Mutations in an antibody Fv modelled against a pneumococcal ABC transporter protein

The target was an ABC transporter ATP-binding protein from Streptococcus pneumoniae, possibly a single domain of it.

Target sequence: MATFIGRTNIIPANLEKRSDGAYIVFSDGYALRMPALDQVEEQAIHVSIRPEEFIKDESGDIEGTISDSVYLGLNTEYFIETGFASKIQVSEESTFEEELQKGNRIRLRINTQKLNIFSADGSQNLIKGVNHGM

Starting Fv, numbered sequentially along each chain: VH: QVKLVESGGGVVQPGRSLRLSCEASGFTFSNFRMHWVRQAPGKGLEWVAVIRADGNEKYYADSVKGRFTISRDNSKNTVFMQMDSLRAEDTAVYYCHRMTKLSLDVYSYWGQGTLVTVSS VL: DIQMTQSPSTLSASVGDRVTITCRASQSVEDYLAWYQQKAGKAPKLLIYKASNLASGVPSRFSGSGSETDFTLTISSLQPDDVATYYCQQFLIYPRTFGQGTKVEIK

A model of the two together, with the target as the first chain:
């Protein structure tokens, strides 16, 4: 079950090894190739994704439904139900004209350059093998 | 394909009224704020008004506030501008306009414009 | 309201010249500034958004810079196709005010 702590989405997942390398696999089966984890053992993980690192993209692999929104002036915060999480928070600049409504469908991709992957106990950041001492 | 088509322009005397329409297609109109921008002949661009996607909030340039009313009918994919108490300085081509971000790219969409001439 | 002042009002240059247009805001607009190109008889076309980002399909000879109150549009090598009037617009707050425009001509 995803949570939102320190202005980031924390989503339970698994690190899986497949024939071409490491994948992050979410609870609904959505899988994301992560070469940075190729040398890390299979384990339960937590994926930390900031609201602005979910990118609206019609070709994106994540489908979601808007459950709520908050207009904050320069940003709009959307609350979105996905197959792998009942509620994620996604931030979008409000200066562009789109205003998504409750019940609207949306497609997203993740900016994989900006996410953090932690061991399930939160003690290690698994990208580059750096221990963050959480 | 996004398309915006303005209509309703014409020649009118000062003090009279006109109603402009902008019919939209190629996108989910009810999810977008819509703007009016005008340009007097030989002059620069002037932002005029905006209406939010659900129609609940509207903002106007001071030059038209109290005289112009922006509105929308989401069932008809149309944004309107009711222009009352027209003045010579309202003579302009009126454009409807929106901007959007798709992935990392930004797109600006404008109609062809409709000419309003206010003269005695 | 935020007033946007462009200079020069008219600019005449030769093909291949570097052209610089400035835009000054009466108060900070952060980087919420756009540049538009308008050719005679046509609707405006977005060139630059958020001060320095090229819009889709815009030639790389166009660039934007600046922040807060002072902004610059640069055409590195003027081409005949660049004859147009150029407008800056702040889009931080309503009303989203435009500059008065800069007409670019080839001598």
């Amino acid at each position: 079950m995803a949570t939102f702590i320190g202005r980031t989405n924390i989503i339970p997942a698994n690190l899986e090894k497949r024939s071409d390398g490491a994948y992050i696999v979410f609870s609904d089966g959505y899988a994301l190739r992560m070469p940075a984890l190729d040398q890390v053992e299979e384990q339960a993980i937590h994926v930390s994704i900031r609201p602005e690192e979910f990118i609206k993209d019609e070709s994106g692999d994540i489908e979601g439904t808007i459950s709520d929104s908050v207009y904050l002036g320069l940003n709009t915060e959307y609350f979105i139900e996905t197959g792998f999480a009942s509620k994620i928070q996604v931030s979008e600049e409000s200066t562009f004209e789109e205003e998504l409504q409750k019940g609207n469908r949306i497609r997203l991709r993740i900016n994989t350059q900006k996410l953090n992957i932690f061991s399930a106990d939160g003690s290690q950041n698994l990208i580059k093998g750096v221990n963050h001492g959480m | 394909q996004v398309k915006l088509v303005e209509s309703g322009g014409g020649v009118v005397q000062p003090g009279r009224s006109l109603r402009l329409s902008c019919e939209a297609s190629g996108f989910t109109f009810s999810n977008f704020r819509m703007h009016w921008v005008r340009q007097a002949p030989g002059k620069g661009l002037e932002w005029v008004a905006v209406i939010r996607a659900d129609g609940n909030e509207k903002y106007y340039a001071d030059s038209v506030k109290g005289r112009f009313t922006i509105s929308r009918d989401n069932s008809k994919n149309t944004v309107f501008m009711q222009m009352d108490s027209l003045r010579a300085e309202d003579t302009a081509v009126y454009y409807c306009h929106r901007m959007t971000k798709l992935s990392l790219d930004v797109y600006s969409y404008w109609g062809q414009g409709t000419l309003v001439t206010v003269s005695s | 309201d935020i007033q946007m002042t462009q200079s020069p009002s008219t600019l005449s240059a030769s093909v291949g010249d570097r052209v610089t247009i400035t835009c000054r805001a009466s108060q900070s607009v952060e980087d919420y500034l756009a540049w538009y190109q308008q050719k005679a008889g046509k609707a405006p076309k977005l060139l630059i958004y958020k001060a320095s980002n090229l819009a889709s399909g815009v030639p790389s000879r166009f660039s934007g810079s600046g922040s807060e109150t002072d902004f610059t549009l640069t055409i590195s090598s003027l081409q005949p196709d660049d004859v147009a009037t150029y407008y800056c617009q702040q889009f931080l707050i309503y009303p989203r005010t435009f500059g008065q425009g800069t007409k670019v001509e080839i001598k």

All structures and binding effects were computed predictions, not measurements.

Round 1. Heavy-chain R33H, in CDR-H1, decreased predicted affinity. The arginine had formed salt bridges with target E97 and E99 and hydrogen bonds to the backbone of the same loop. The mutant could not be placed reliably, but a shorter, largely neutral histidine probably suited this acidic loop less well.

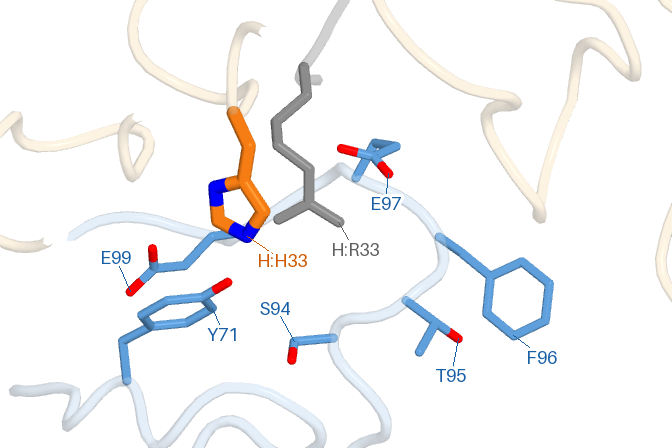
Heavy-chain R33H, with the old side chain in gray, the new in orange, and target residues including S94, F96, E97 and E99 in blue. Dashes in these pictures mark polar contacts in a single prediction; only those that persist from model to model count as bonds in the text.

Round 2. Light-chain D31K (CDR-L1), Y94E and P95S (CDR-L3) together scored above the starting design and became the template. None of these positions contacted the target consistently, before or after. Light-chain F91 gained packing against target F96, but the contacts offered no direct explanation.

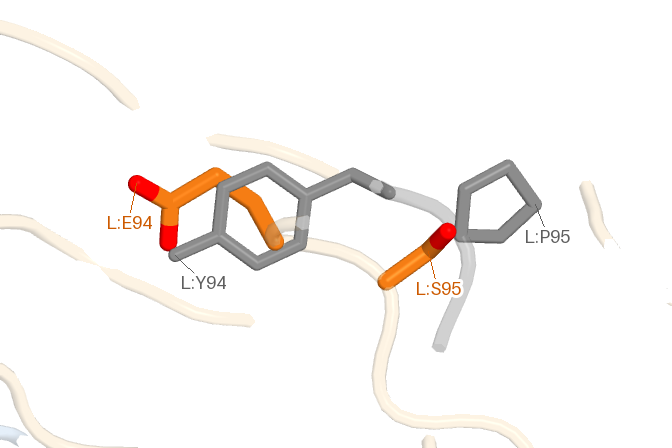
Light-chain Y94E and P95S, with no target residue near enough to draw.

Round 3. Computed binding went down with heavy-chain F32G, which was discarded. The CDR-H1 phenylalanine had rested against target E97 and E98, whereas glycine only grazed the loop. Neighbouring heavy-chain R33 also lost its salt bridge to E97, suggesting that the ring had helped to seat this segment.

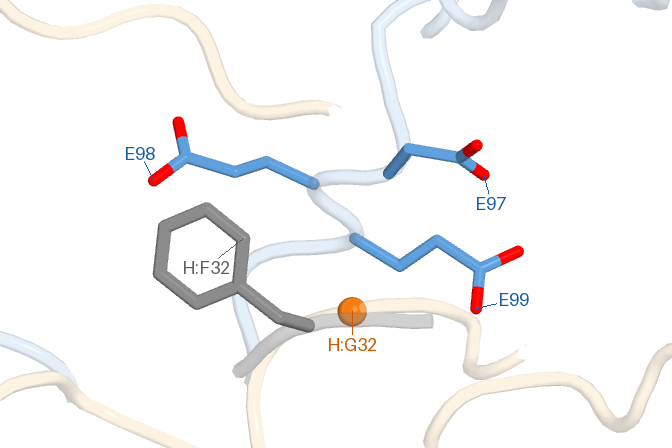
Heavy-chain F32G beside target E97, E98 and E99.

Round 4. Heavy-chain M99Y with light-chain Y32L had a strongly negative predicted effect. In the template, the CDR-H3 methionine lay against target F96 and E97, while the CDR-L1 tyrosine contacted target T95 and hydrogen-bonded to E93. Leucine lacks that hydroxyl, and tyrosine may have fitted poorly in place of flexible methionine. No dependable pose emerged, and the two effects could not be separated.

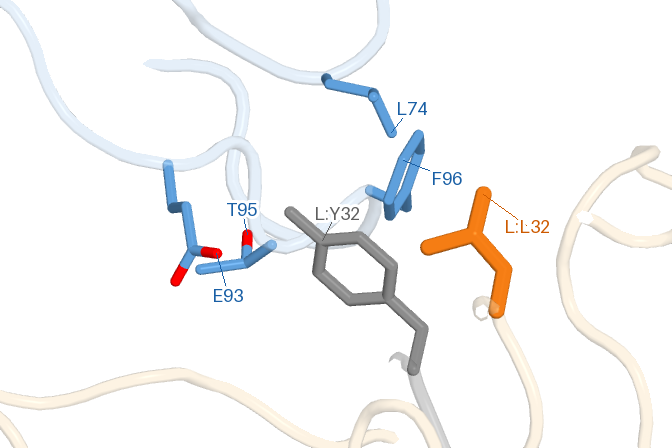
Light-chain Y32L with target L74, E93, T95 and F96.

Round 5. Heavy-chain F32W, light-chain F91Y and the light-chain reversion S95P together scored far below the template. Heavy-chain F32 had contacted target E97 and E98, light-chain F91 had contacted T95 and F96, and light-chain S95 had no steady partner. Enlarging both rings may have strained the fit, but the modelled complex was too uncertain to tell.

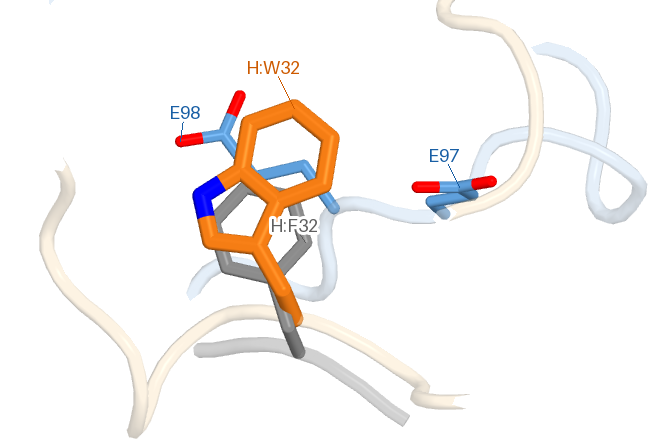
Heavy-chain F32W near target E97 and E98.

Round 6. Light-chain F91Y alone was computed to be unfavorable. Both rings packed against target T95 and F96, so the contacts did not explain the decline. The added hydroxyl found no hydrogen-bond partner on the target and may have been costly to bury.

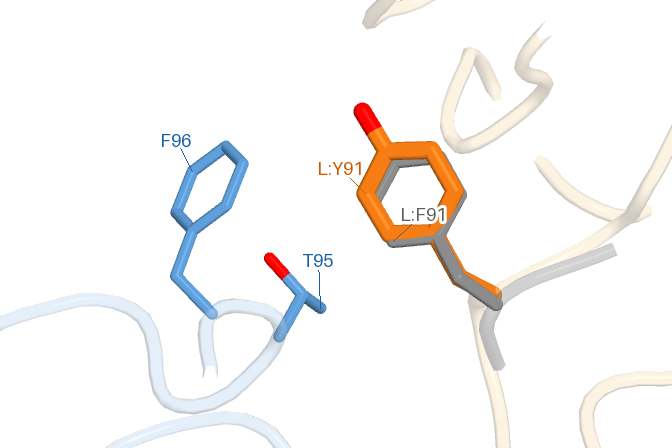
Light-chain F91Y beside target T95 and F96.

Round 7. Predicted affinity increased with light-chain F91R and I93P, and both were carried forward. In place of aromatic packing, R91 hydrogen-bonded to the backbone and side chain of target T95 and formed a salt bridge with E97. P93 settled against target G73 and L74, where isoleucine had made no lasting contact, and light-chain R96 gained a hydrogen bond to the target S94 backbone. Charge pairing, nonpolar packing or both may have been responsible.

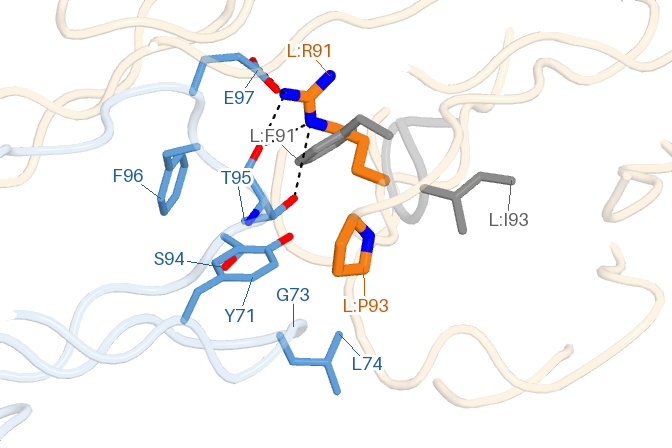
Light-chain F91R and I93P with target residues including G73, L74, T95 and E97.

Round 8. With heavy-chain A53K, in CDR-H2, computed binding went down sharply. Lysine formed a salt bridge with target E99, but the backbone hydrogen bond from position 53 to that glutamate disappeared, as did packing against it by heavy-chain R52. A small residue apparently accommodated E99 better than an extra positive charge did.

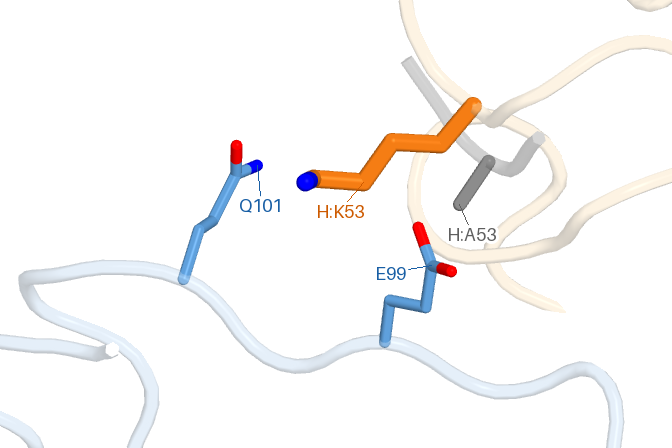
Heavy-chain A53K near target E99 and Q101.

Round 9. The predicted effect of heavy-chain S103D with light-chain R91P was negative. The CDR-H3 serine had hydrogen-bonded to target K56, D57 and R109, whereas aspartate placed a like charge near D57 and E58. Proline touched target T95 but lost the hydrogen bonds and E97 salt bridge of R91. Either change could have outweighed the new CDR-L3 contacts with target Y71 and L74.

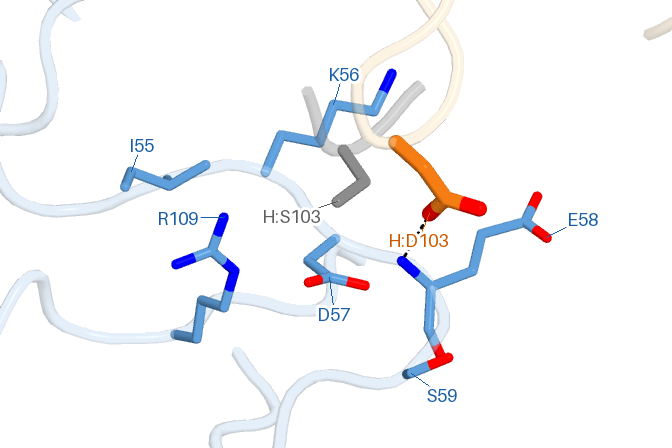
Heavy-chain S103D with target residues including K56, D57, E58 and R109.

Round 10. Heavy-chain F32R greatly decreased predicted affinity. Arginine paired with target E98 but gave up the ring's packing against E97, and light-chain R96 lost its bond to the target S94 backbone. Shape seemed to matter more here than complementary charge.

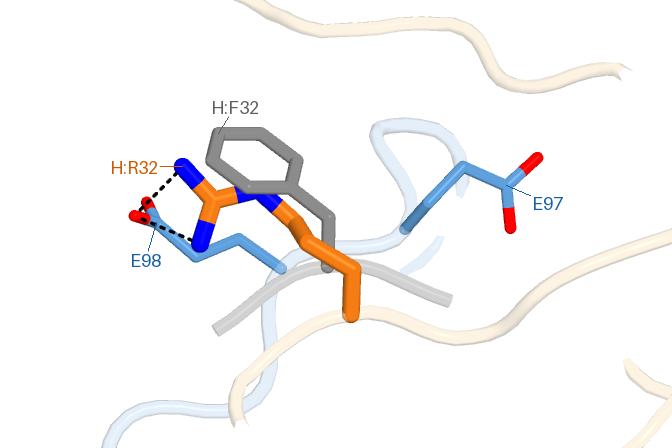
Heavy-chain F32R beside target E97 and E98.

Round 11. Heavy-chain F32W, this time alone, scored below the template. Tryptophan still lay against target E97 and E98, but nearby contacts rearranged: heavy-chain R33 lost its bond to the target S94 backbone, and heavy-chain M99 shifted its packing from target F96 to E97. The larger ring probably disturbed neighbours that fitted well around phenylalanine.

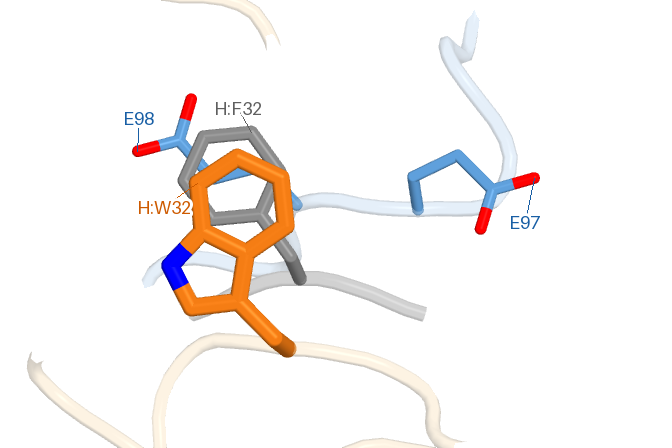
Heavy-chain F32W with target E97 and E98.

Round 12. Light-chain L92V was computed to be favorable and entered the template. Leucine had only brushed target L74, whereas valine packed against it, as did light-chain E30. Light-chain E94 gained a hydrogen bond to target Y71, although heavy-chain S103 lost its backbone bond to target K56. The shorter side chain may have let CDR-L3 sit more snugly.

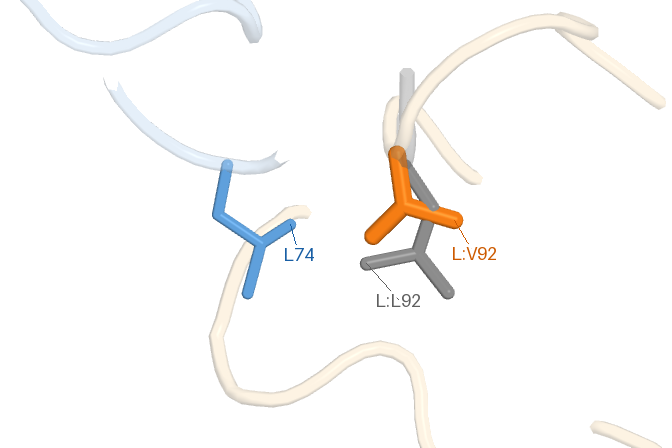
Light-chain L92V beside target L74.

Round 13. Combining heavy-chain L104G with light-chain R91Y and E94L sent computed binding far down. Tyrosine packed against target T95 and F96 without the hydrogen bonds and salt bridge of arginine, and L94 could not keep the bond to target Y71. Heavy-chain L104 had only skimmed target R109. The lost polar contacts were a plausible cause, though glycine may also have loosened CDR-H3.

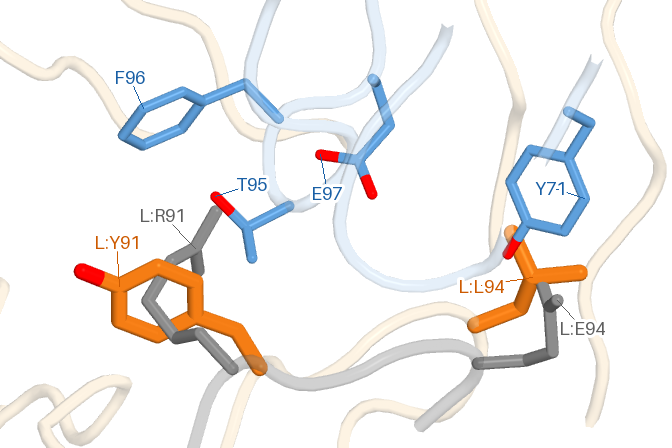
Light-chain R91Y and E94L with target Y71, T95, F96 and E97.

Round 14. Light-chain R96G was computed to be highly unfavorable. This CDR-L3 arginine had bonded to the backbone of target S94 and T95 and paired with E97, and glycine kept none of these interactions. Heavy-chain R33 regained a salt bridge to E97, which apparently could not compensate.

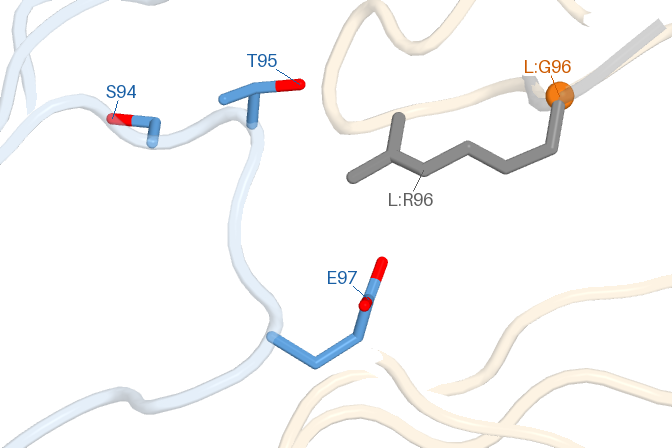
Light-chain R96G near target S94, T95 and E97.

Round 15. Predicted affinity decreased steeply with heavy-chain K101L and V106W. Both original CDR-H3 residues had packed against target F96. Leucine met target T95 instead, tryptophan made no steady contact, and heavy-chain F32 and H35 lost packing against target E97. The pair probably distorted the surface that received this loop, with neither mutation tested alone.

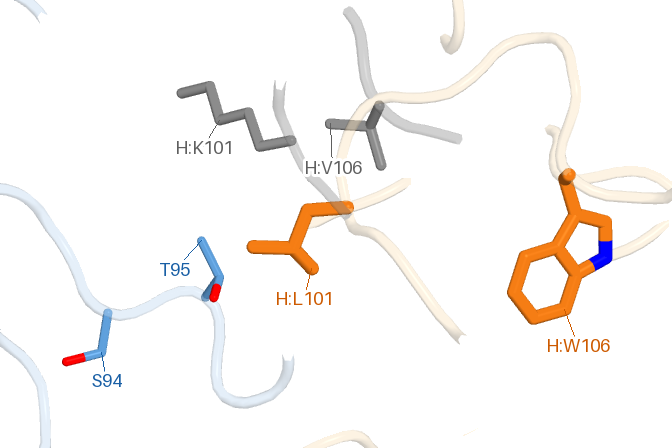
Heavy-chain K101L and V106W near target S94 and T95, with the old binder superposed on the new pose.

The best design was the template from round 12, carrying light-chain D31K, F91R, L92V, I93P, Y94E and P95S with an unchanged heavy chain. It scored far above the starting Fv, and its interface was predicted with moderate confidence.

Final Fv: VH: QVKLVESGGGVVQPGRSLRLSCEASGFTFSNFRMHWVRQAPGKGLEWVAVIRADGNEKYYADSVKGRFTISRDNSKNTVFMQMDSLRAEDTAVYYCHRMTKLSLDVYSYWGQGTLVTVSS VL: DIQMTQSPSTLSASVGDRVTITCRASQSVEKYLAWYQQKAGKAPKLLIYKASNLASGVPSRFSGSGSETDFTLTISSLQPDDVATYYCQQRVPESRTFGQGTKVEIK

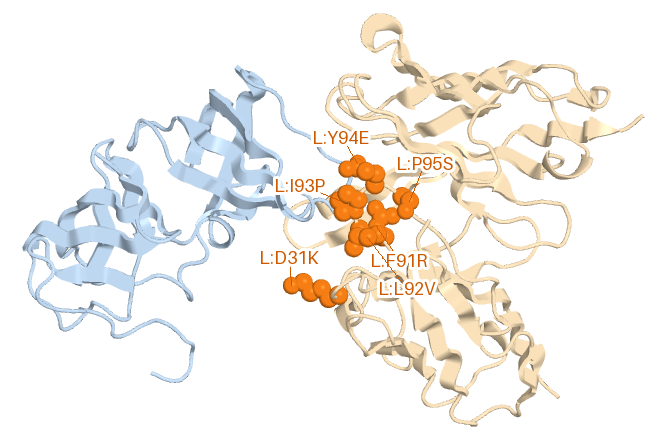
The final complex, with the target in pale blue, the binder in pale orange and side chains differing from the start as orange spheres.

Overall, the predictions favored a binder built around the target's acidic S94–E99 loop. Arginines at heavy-chain 33 and light-chain 91 and 96 both paired with its glutamates and hydrogen-bonded to its backbone. Close packing complemented them, with phenylalanine at heavy-chain 32, a small alanine at heavy-chain 53, and heavy-chain M99, K101 and V106 around target F96. Beyond this loop, the favored design placed compact nonpolar residues at light-chain 92 and 93 against target L74, and hydrogen-bonding side chains at light-chain 32 and 94 against target E93 and Y71. Of the retained mutations, only L92V was tested alone.

The predictions disfavored replacing those arginines, shrinking or enlarging heavy-chain F32, and adding positive charge at heavy-chain 32 or 53, even when a salt bridge formed. Less certainly, since they came from combined mutations, they also argued against a bulky ring at heavy-chain 99 or 106 and an acidic residue facing target D57 and E58.